Mutating an antibody Fv against a PadR family protein

The surface this antibody covers is made of helices, neighbouring loops and a little strand, and it mixes charged side chains with hydrophobic ones. It belongs to the transcription regulator PadR N-terminal domain-containing protein from Actinomycetes. All structures and binding effects here, however believable, are computed rather than measured.

Target sequence: MTDDISRWPLPWVRALLEPAILGVLSSGPGHGYAVAASLEAAGLGRLKGGSLYPVLARLEERGDVTTTWTPGESGPGRRSYTLTEQGRARLADDLAALRDLQATLVRLATKGER

Starting binder: VH: QVQLQQSGPELVRPGASVKMSCKASGYTFTDAVYHWVKQRPGQALEWIGMIDPEDGLTTLNQKFRGKATLNVDKSSNTAYMQLSSLTSEDSAVYYCARIEFASDYWGQGTTLTVSS VL: DIQMTQSPASLSASVGETVTITCRASENIRDELTWYQQKQGKSPQLLVYNANRLAEGVPSRFSGSGSGTQFSLKINSLQPEDFGGYFCQHEFEPPFTFGGGTKLEVK

Co-folded model of the target and the binder:
Amino acid sequence: MTDDISRWPLPWVRALLEPAILGVLSSGPGHGYAVAASLEAAGLGRLKGGSLYPVLARLEERGDVTTTWTPGESGPGRRSYTLTEQGRARLADDLAALRDLQATLVRLATKGER
Amino acid sequence: QVQLQQSGPELVRPGASVKMSCKASGYTFTDAVYHWVKQRPGQALEWIGMIDPEDGLTTLNQKFRGKATLNVDKSSNTAYMQLSSLTSEDSAVYYCARIEFASDYWGQGTTLTVSS
Amino acid sequence: DIQMTQSPASLSASVGETVTITCRASENIRDELTWYQQKQGKSPQLLVYNANRLAEGVPSRFSGSGSGTQFSLKINSLQPEDFGGYFCQHEFEPPFTFGGGTKLEVK
């Protein structure tokens, strides 16, 4: 019942939605619903379509993801999002930057650690 | 707590345009996406579209292409919707909404009356 | 566009009764169905998201169910404050269309 609640503060989740979505899509193409479900399963909370689709649109506008049509199993086909080569590179850069940020915060909190 | 204050009622003539506002207060305007919804008296709600205030990127319901234009002003934390070429079919209450994970925030609505 | 068909359009009931409102989607929308309550003259308020998850502060006498194309909102033991309008909306993909609404009136 509380699985739709983020494990982390919502401001952190909002700030990291783009790399989180890219991370989900690095495992394969998916419809927005599947992306939302994967984010929830990872503990980031459940994004409603009205919050998720604007971010997907921004990623597509920038060329980080692209869309293709896929057949529906019991209905009309639907849009599937796929990570582009640019999106893979951005994800890698984002993850590297986040690792460095975490290390920086630890250094600020603990003097002498390298 | 997020609050959305919408502009006051509008009485306009057919053929005119109107611009409505939705001012966000309390917290960061660019942290969320803003939606616009139309409700005619005694009728269902209609989704007009949404705008991301970070970059102004809009997604508009095809029914409202040419009718509605969405904009934001980051300096005043305000989302705007302009409706053009007004007819009596545009007489309605218009809501703005900020959609979050498990919660929504809605403005109080702006009543538009298009009258000859 | 995905069409949402809501029924009934109006419903009369007494305090203490149990009522059910339904929505049907023209396509499979998985669990991306939202229910709103709208009191006369007020803006909508979120009741249920993702078909069966109660929004914060919503009494447990409200429950949502369904998936795919068929969805229901059930209100057990109606209270005086429950009378008003009810709408479903899908959030599966834009445009995020609404059902036609249900007016729940006191008998």

Numbering is sequential along each chain, not by an antibody scheme. Binder residues are marked VH or VL, and unmarked residues are the target's. Each step mutates the parent, the best design so far.

Problem. VL D31 forms a salt bridge with the target's R46, and VL N50 rests against the same arginine. Do D to F at position 31 and N to E at position 50 together weaken the interaction?

Solution. Yes, the predicted interaction is far weaker, and the parent stays. The mutant cannot be placed reliably on the target, so its contacts are unknown, and this step cannot apportion blame between the mutations.

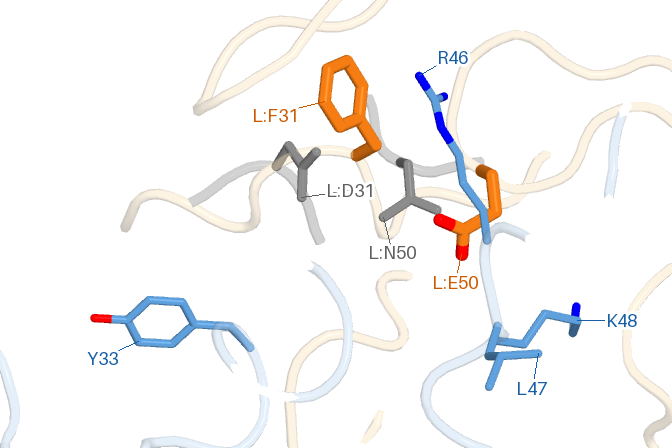
VL D to F at position 31 and N to E at position 50 near Y33 and R46, with old side chains gray, new ones orange and target residues blue. The close-ups each come from a single predicted structure, whose polar contacts are dashed; the text follows the consensus of the predictions, so the two can differ.

Problem. VH I99, in CDR-H3, touches G50 and hydrogen bonds through its backbone to S51. Will the target be bound less tightly after I to Y at position 99?

Solution. No, about equally tightly in the prediction, so the parent is kept. Tyrosine preserves both contacts, while others shift, with VL E91 gaining a salt bridge to K48. A bond made by the backbone probably depends little on the side chain.

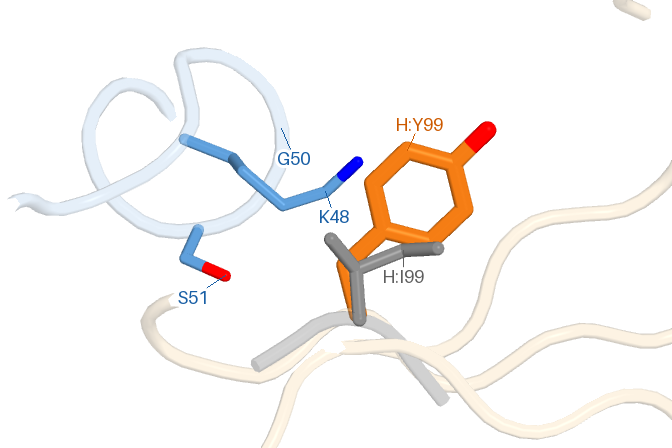
VH I to Y at position 99, beside K48, G50 and S51.

Problem. VH L57 lies against A57 and R58, while VL E32 touches Y33 and pairs with R46. Do VH L to F at position 57 and VL E to N at position 32 weaken or strengthen binding?

Solution. They weaken predicted binding greatly and are dropped. No dependable complex emerges. Added bulk or the lost salt bridge could be responsible, but neither is tested alone.

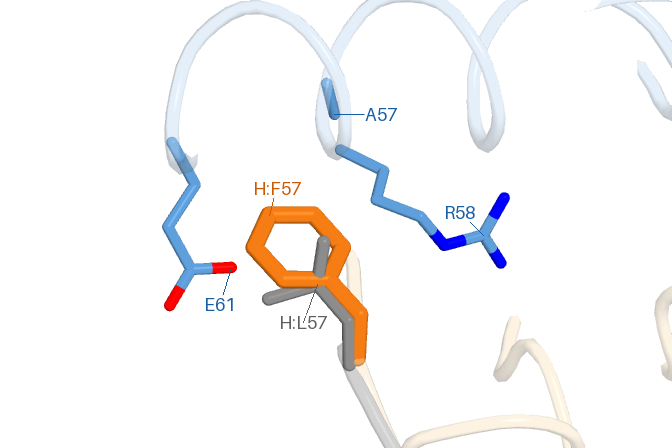
VH L to F at position 57, beside A57, R58 and E61.

Problem. VL E27, in CDR-L1, leans on P76. Does E to P at position 27 weaken the interaction?

Solution. Yes, the modelled interaction weakens sharply, and the glutamate stays. The new contacts are uncertain. Proline restricts the backbone and may distort a loop that also reaches Y33 and R46.

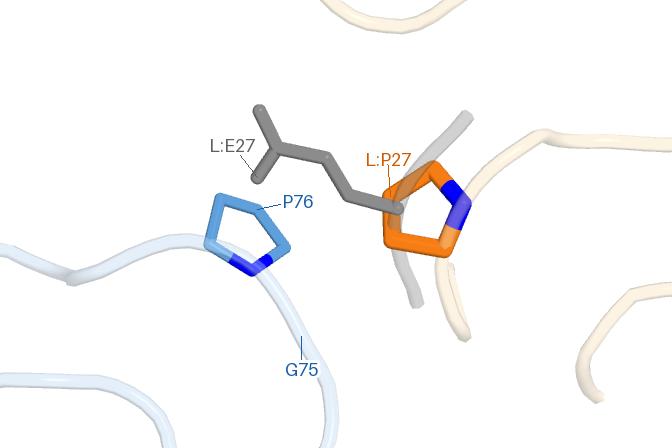
VL E to P at position 27, near G75 and P76.

Problem. VH E54 only grazes R58, whereas VL E93 hydrogen bonds to H31 and touches Y53. Will the target be bound less tightly after VH E to D at position 54 and VL E to L at position 93?

Solution. Yes, far less tightly by prediction, and neither is kept. Leucine's side chain cannot hydrogen bond to H31, which makes it a suspect, but with paired mutations and no trustworthy structure the cause remains open.

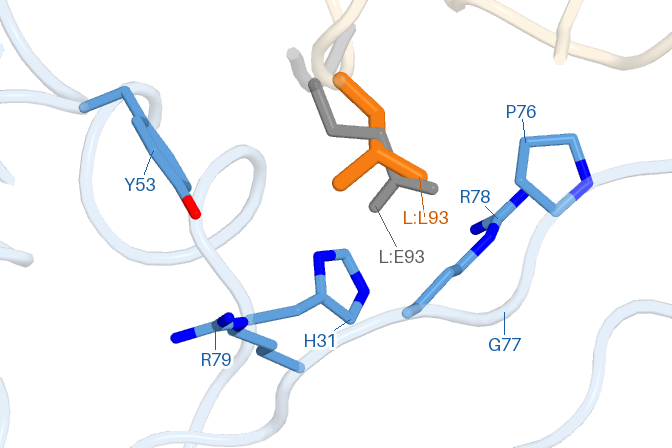
VL E to L at position 93, near H31, Y53 and R78.

Problem. VH F101, in CDR-H3, nestles against L10, V13 and L47. Does F to Y at position 101 weaken or strengthen binding?

Solution. It weakens computed binding, so phenylalanine remains. The mutant's position is unresolved, but a hydroxyl plausibly suits this greasy patch poorly, since burying it without a partner costs energy.

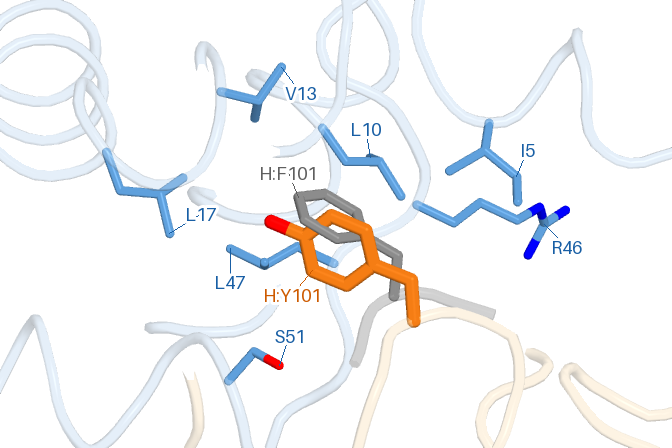
VH F to Y at position 101, among L10, V13 and L47.

Problem. VL F92, in CDR-L3, contacts H31, Y33 and R78, and its backbone hydrogen bonds to Y53. Does F to W at position 92 weaken the interaction?

Solution. Yes, it is predicted to, and the parent stands. There is no reliable geometry to inspect, though the larger ring may fit badly among so many neighbours.

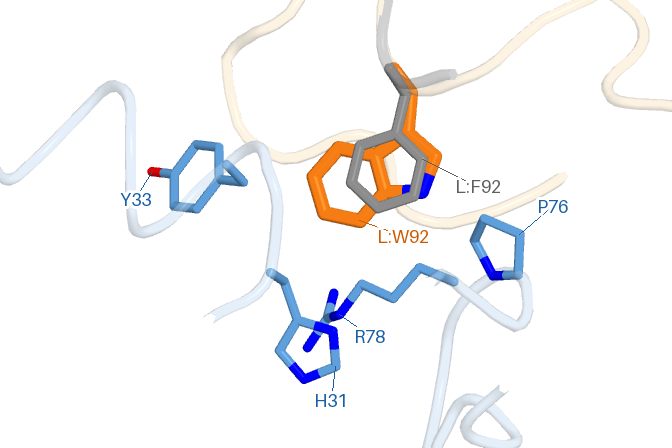
VL F to W at position 92, beside H31, Y33 and R78.

Problem. Return to VH F101 and its partners L10, V13 and L47. Will the target be bound less tightly after F to L at position 101?

Solution. Yes, looser binding is expected, and leucine is set aside. The placement is again uncertain. Leucine is hydrophobic but smaller and not flat, so greasiness alone seems insufficient.

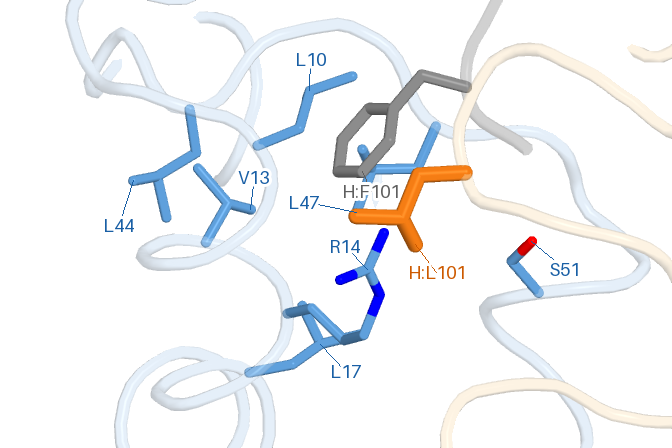
VH F to L at position 101, among L10, V13 and L47.

Problem. VL R53, in CDR-L2, touches D4 and forms a salt bridge with E40, but also sits near the positive R46. Does R to Q at position 53 weaken or strengthen binding?

Solution. It weakens modelled binding severely, and arginine is retained. No clear binding mode is found. The attraction to E40 likely outweighs any repulsion from R46.

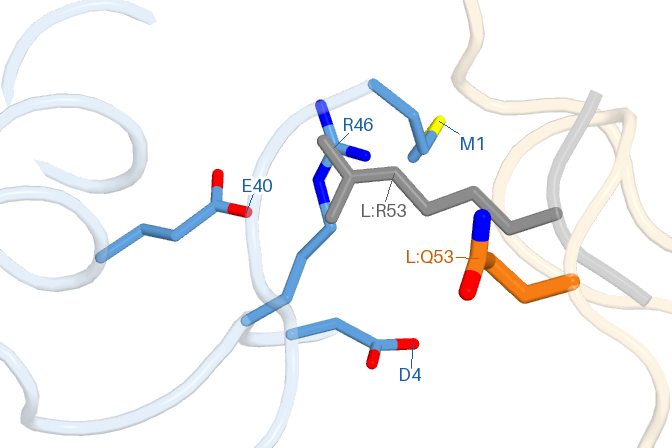
VL R to Q at position 53, near D4, E40 and R46.

Problem. Consider again VL D31, which pairs with R46. Does D to Y at position 31, made alone, weaken the interaction?

Solution. No, the predicted interaction is essentially unaffected, and the parent continues. Tyrosine finds no lasting contact, VH F101 picks up R14, and VH I99 loses its bond to S51. This salt bridge appears dispensable, so its loss alone probably does not explain the first step.

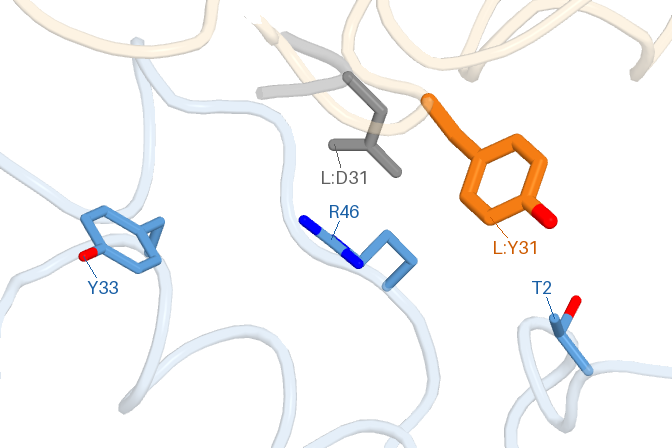
VL D to Y at position 31, near Y33 and R46.

Problem. VH F101 still sits against L10, V13 and L47. Will the target be bound less tightly after F to I at position 101?

Solution. Yes, much less tightly in the computation, and isoleucine is discarded. Its contacts cannot be read with confidence, but branching next to the backbone may compound the loss of the ring.

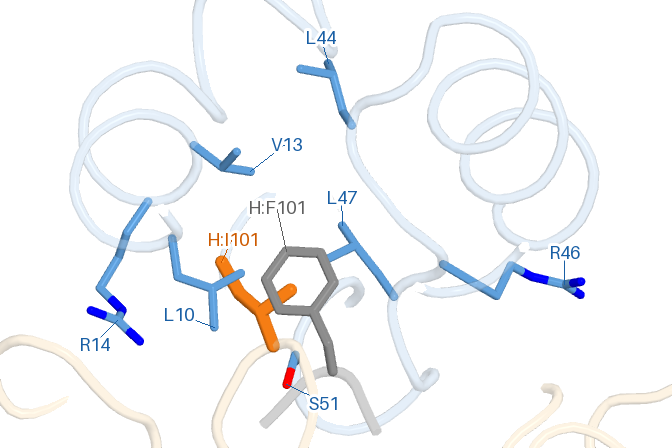
VH F to I at position 101, among L10, V13 and L47.

Problem. VH E54, in CDR-H2, scarcely reaches R58. Does E to K at position 54 weaken or strengthen binding?

Solution. It strengthens predicted binding, and this mutant becomes the parent. Lysine now lies against R58, adding contact but bringing like charges together. These contacts do not readily explain the gain.

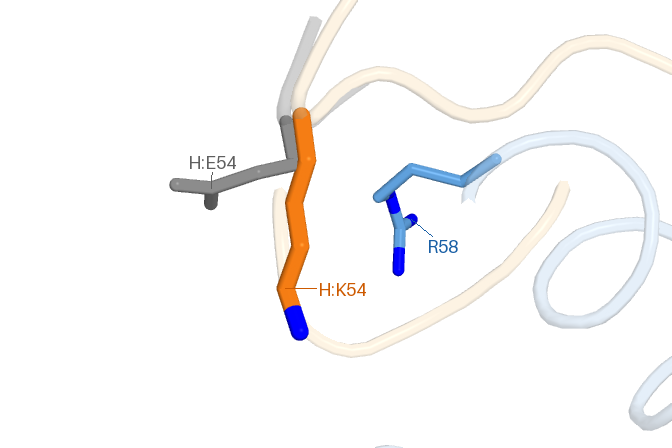
VH E to K at position 54, beside R58.

Problem. VL R30 rests on Y33, and the framework residue VL Y49 touches and hydrogen bonds to D4. Do R to E at position 30 and Y to H at position 49 weaken the interaction?

Solution. No, the modelled interaction tightens, and both are carried forward. VL E30 keeps Y33 and gains a salt bridge with R78, VL D31 also meets Y33, and VL H49 makes no persistent contact. The new charge pair is a plausible cause, although neither mutation is isolated.

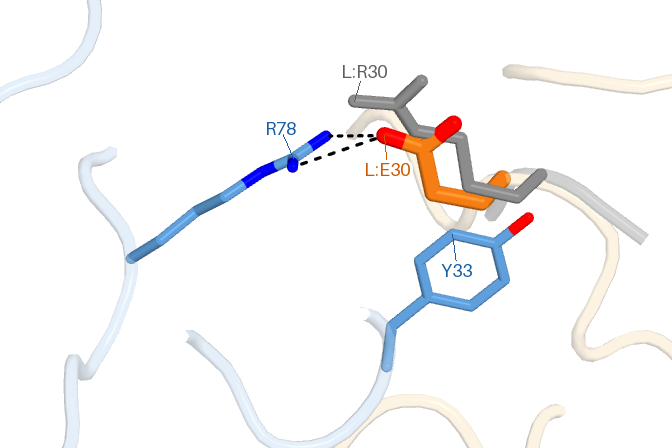
VL R to E at position 30, beside Y33 and R78.

Problem. VH D104, in CDR-H3, forms a salt bridge with K48. Will the target be bound less tightly after D to E at position 104?

Solution. No, more tightly by prediction, giving a new parent. The bridge persists, and backbone hydrogen bonds appear from VH F101 to S51 and from VL N28 to R78, while some packing on K48, G50 and Y53 is lost. The longer side chain may let the loops settle differently while still reaching K48.

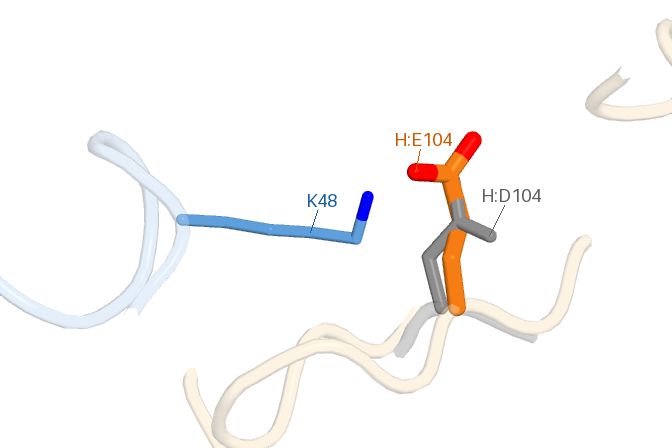
VH D to E at position 104, beside K48.

Problem. VH E100, also in CDR-H3, forms a salt bridge with R14. Does E to Y at position 100 weaken or strengthen binding?

Solution. Neither; computed binding is about steady, and the parent is unchanged. Tyrosine trades the bridge for contact with L10. The backbone of VH D31 now bonds to R14, and VH K54 pairs with E18 while nearing the positive R14. Gains and losses may roughly cancel.

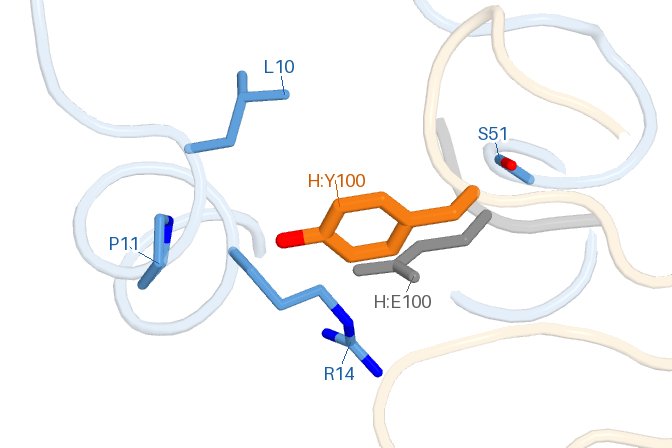
VH E to Y at position 100, near L10 and R14.

The best design overall carries VH K54, VH E104, VL E30 and VL H49, and is predicted to bind far better than the starting binder.

Final binder: VH: QVQLQQSGPELVRPGASVKMSCKASGYTFTDAVYHWVKQRPGQALEWIGMIDPKDGLTTLNQKFRGKATLNVDKSSNTAYMQLSSLTSEDSAVYYCARIEFASEYWGQGTTLTVSS VL: DIQMTQSPASLSASVGETVTITCRASENIEDELTWYQQKQGKSPQLLVHNANRLAEGVPSRFSGSGSGTQFSLKINSLQPEDFGGYFCQHEFEPPFTFGGGTKLEVK

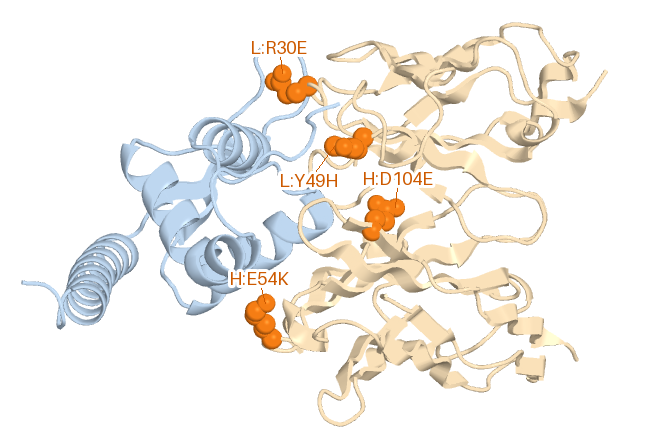
The whole final complex, with the target pale blue, the binder pale orange and the side chains that differ from the start as orange spheres.

What, then, does this target want? The predictions favor phenylalanine at VH 101 against L10, V13 and L47, and at VL 92 against H31, Y33 and R78. They favor arginine at VL 53 facing E40, glutamate over aspartate at VH 104 facing K48 and, for unclear reasons, lysine at VH 54.

The favored design also sets acids against the target's arginines: VL E30 at R78, VL E32 at R46, and VH D52 and VH D55 at R58. VL E93 adds a hydrogen bond to H31. None of these is tested alone, and not every salt bridge seems essential, since VL 31 and VH 100 both tolerate tyrosine.

The predictions argue against tyrosine, leucine or isoleucine at VH 101, tryptophan at VL 92, glutamine at VL 53 and proline at VL 27.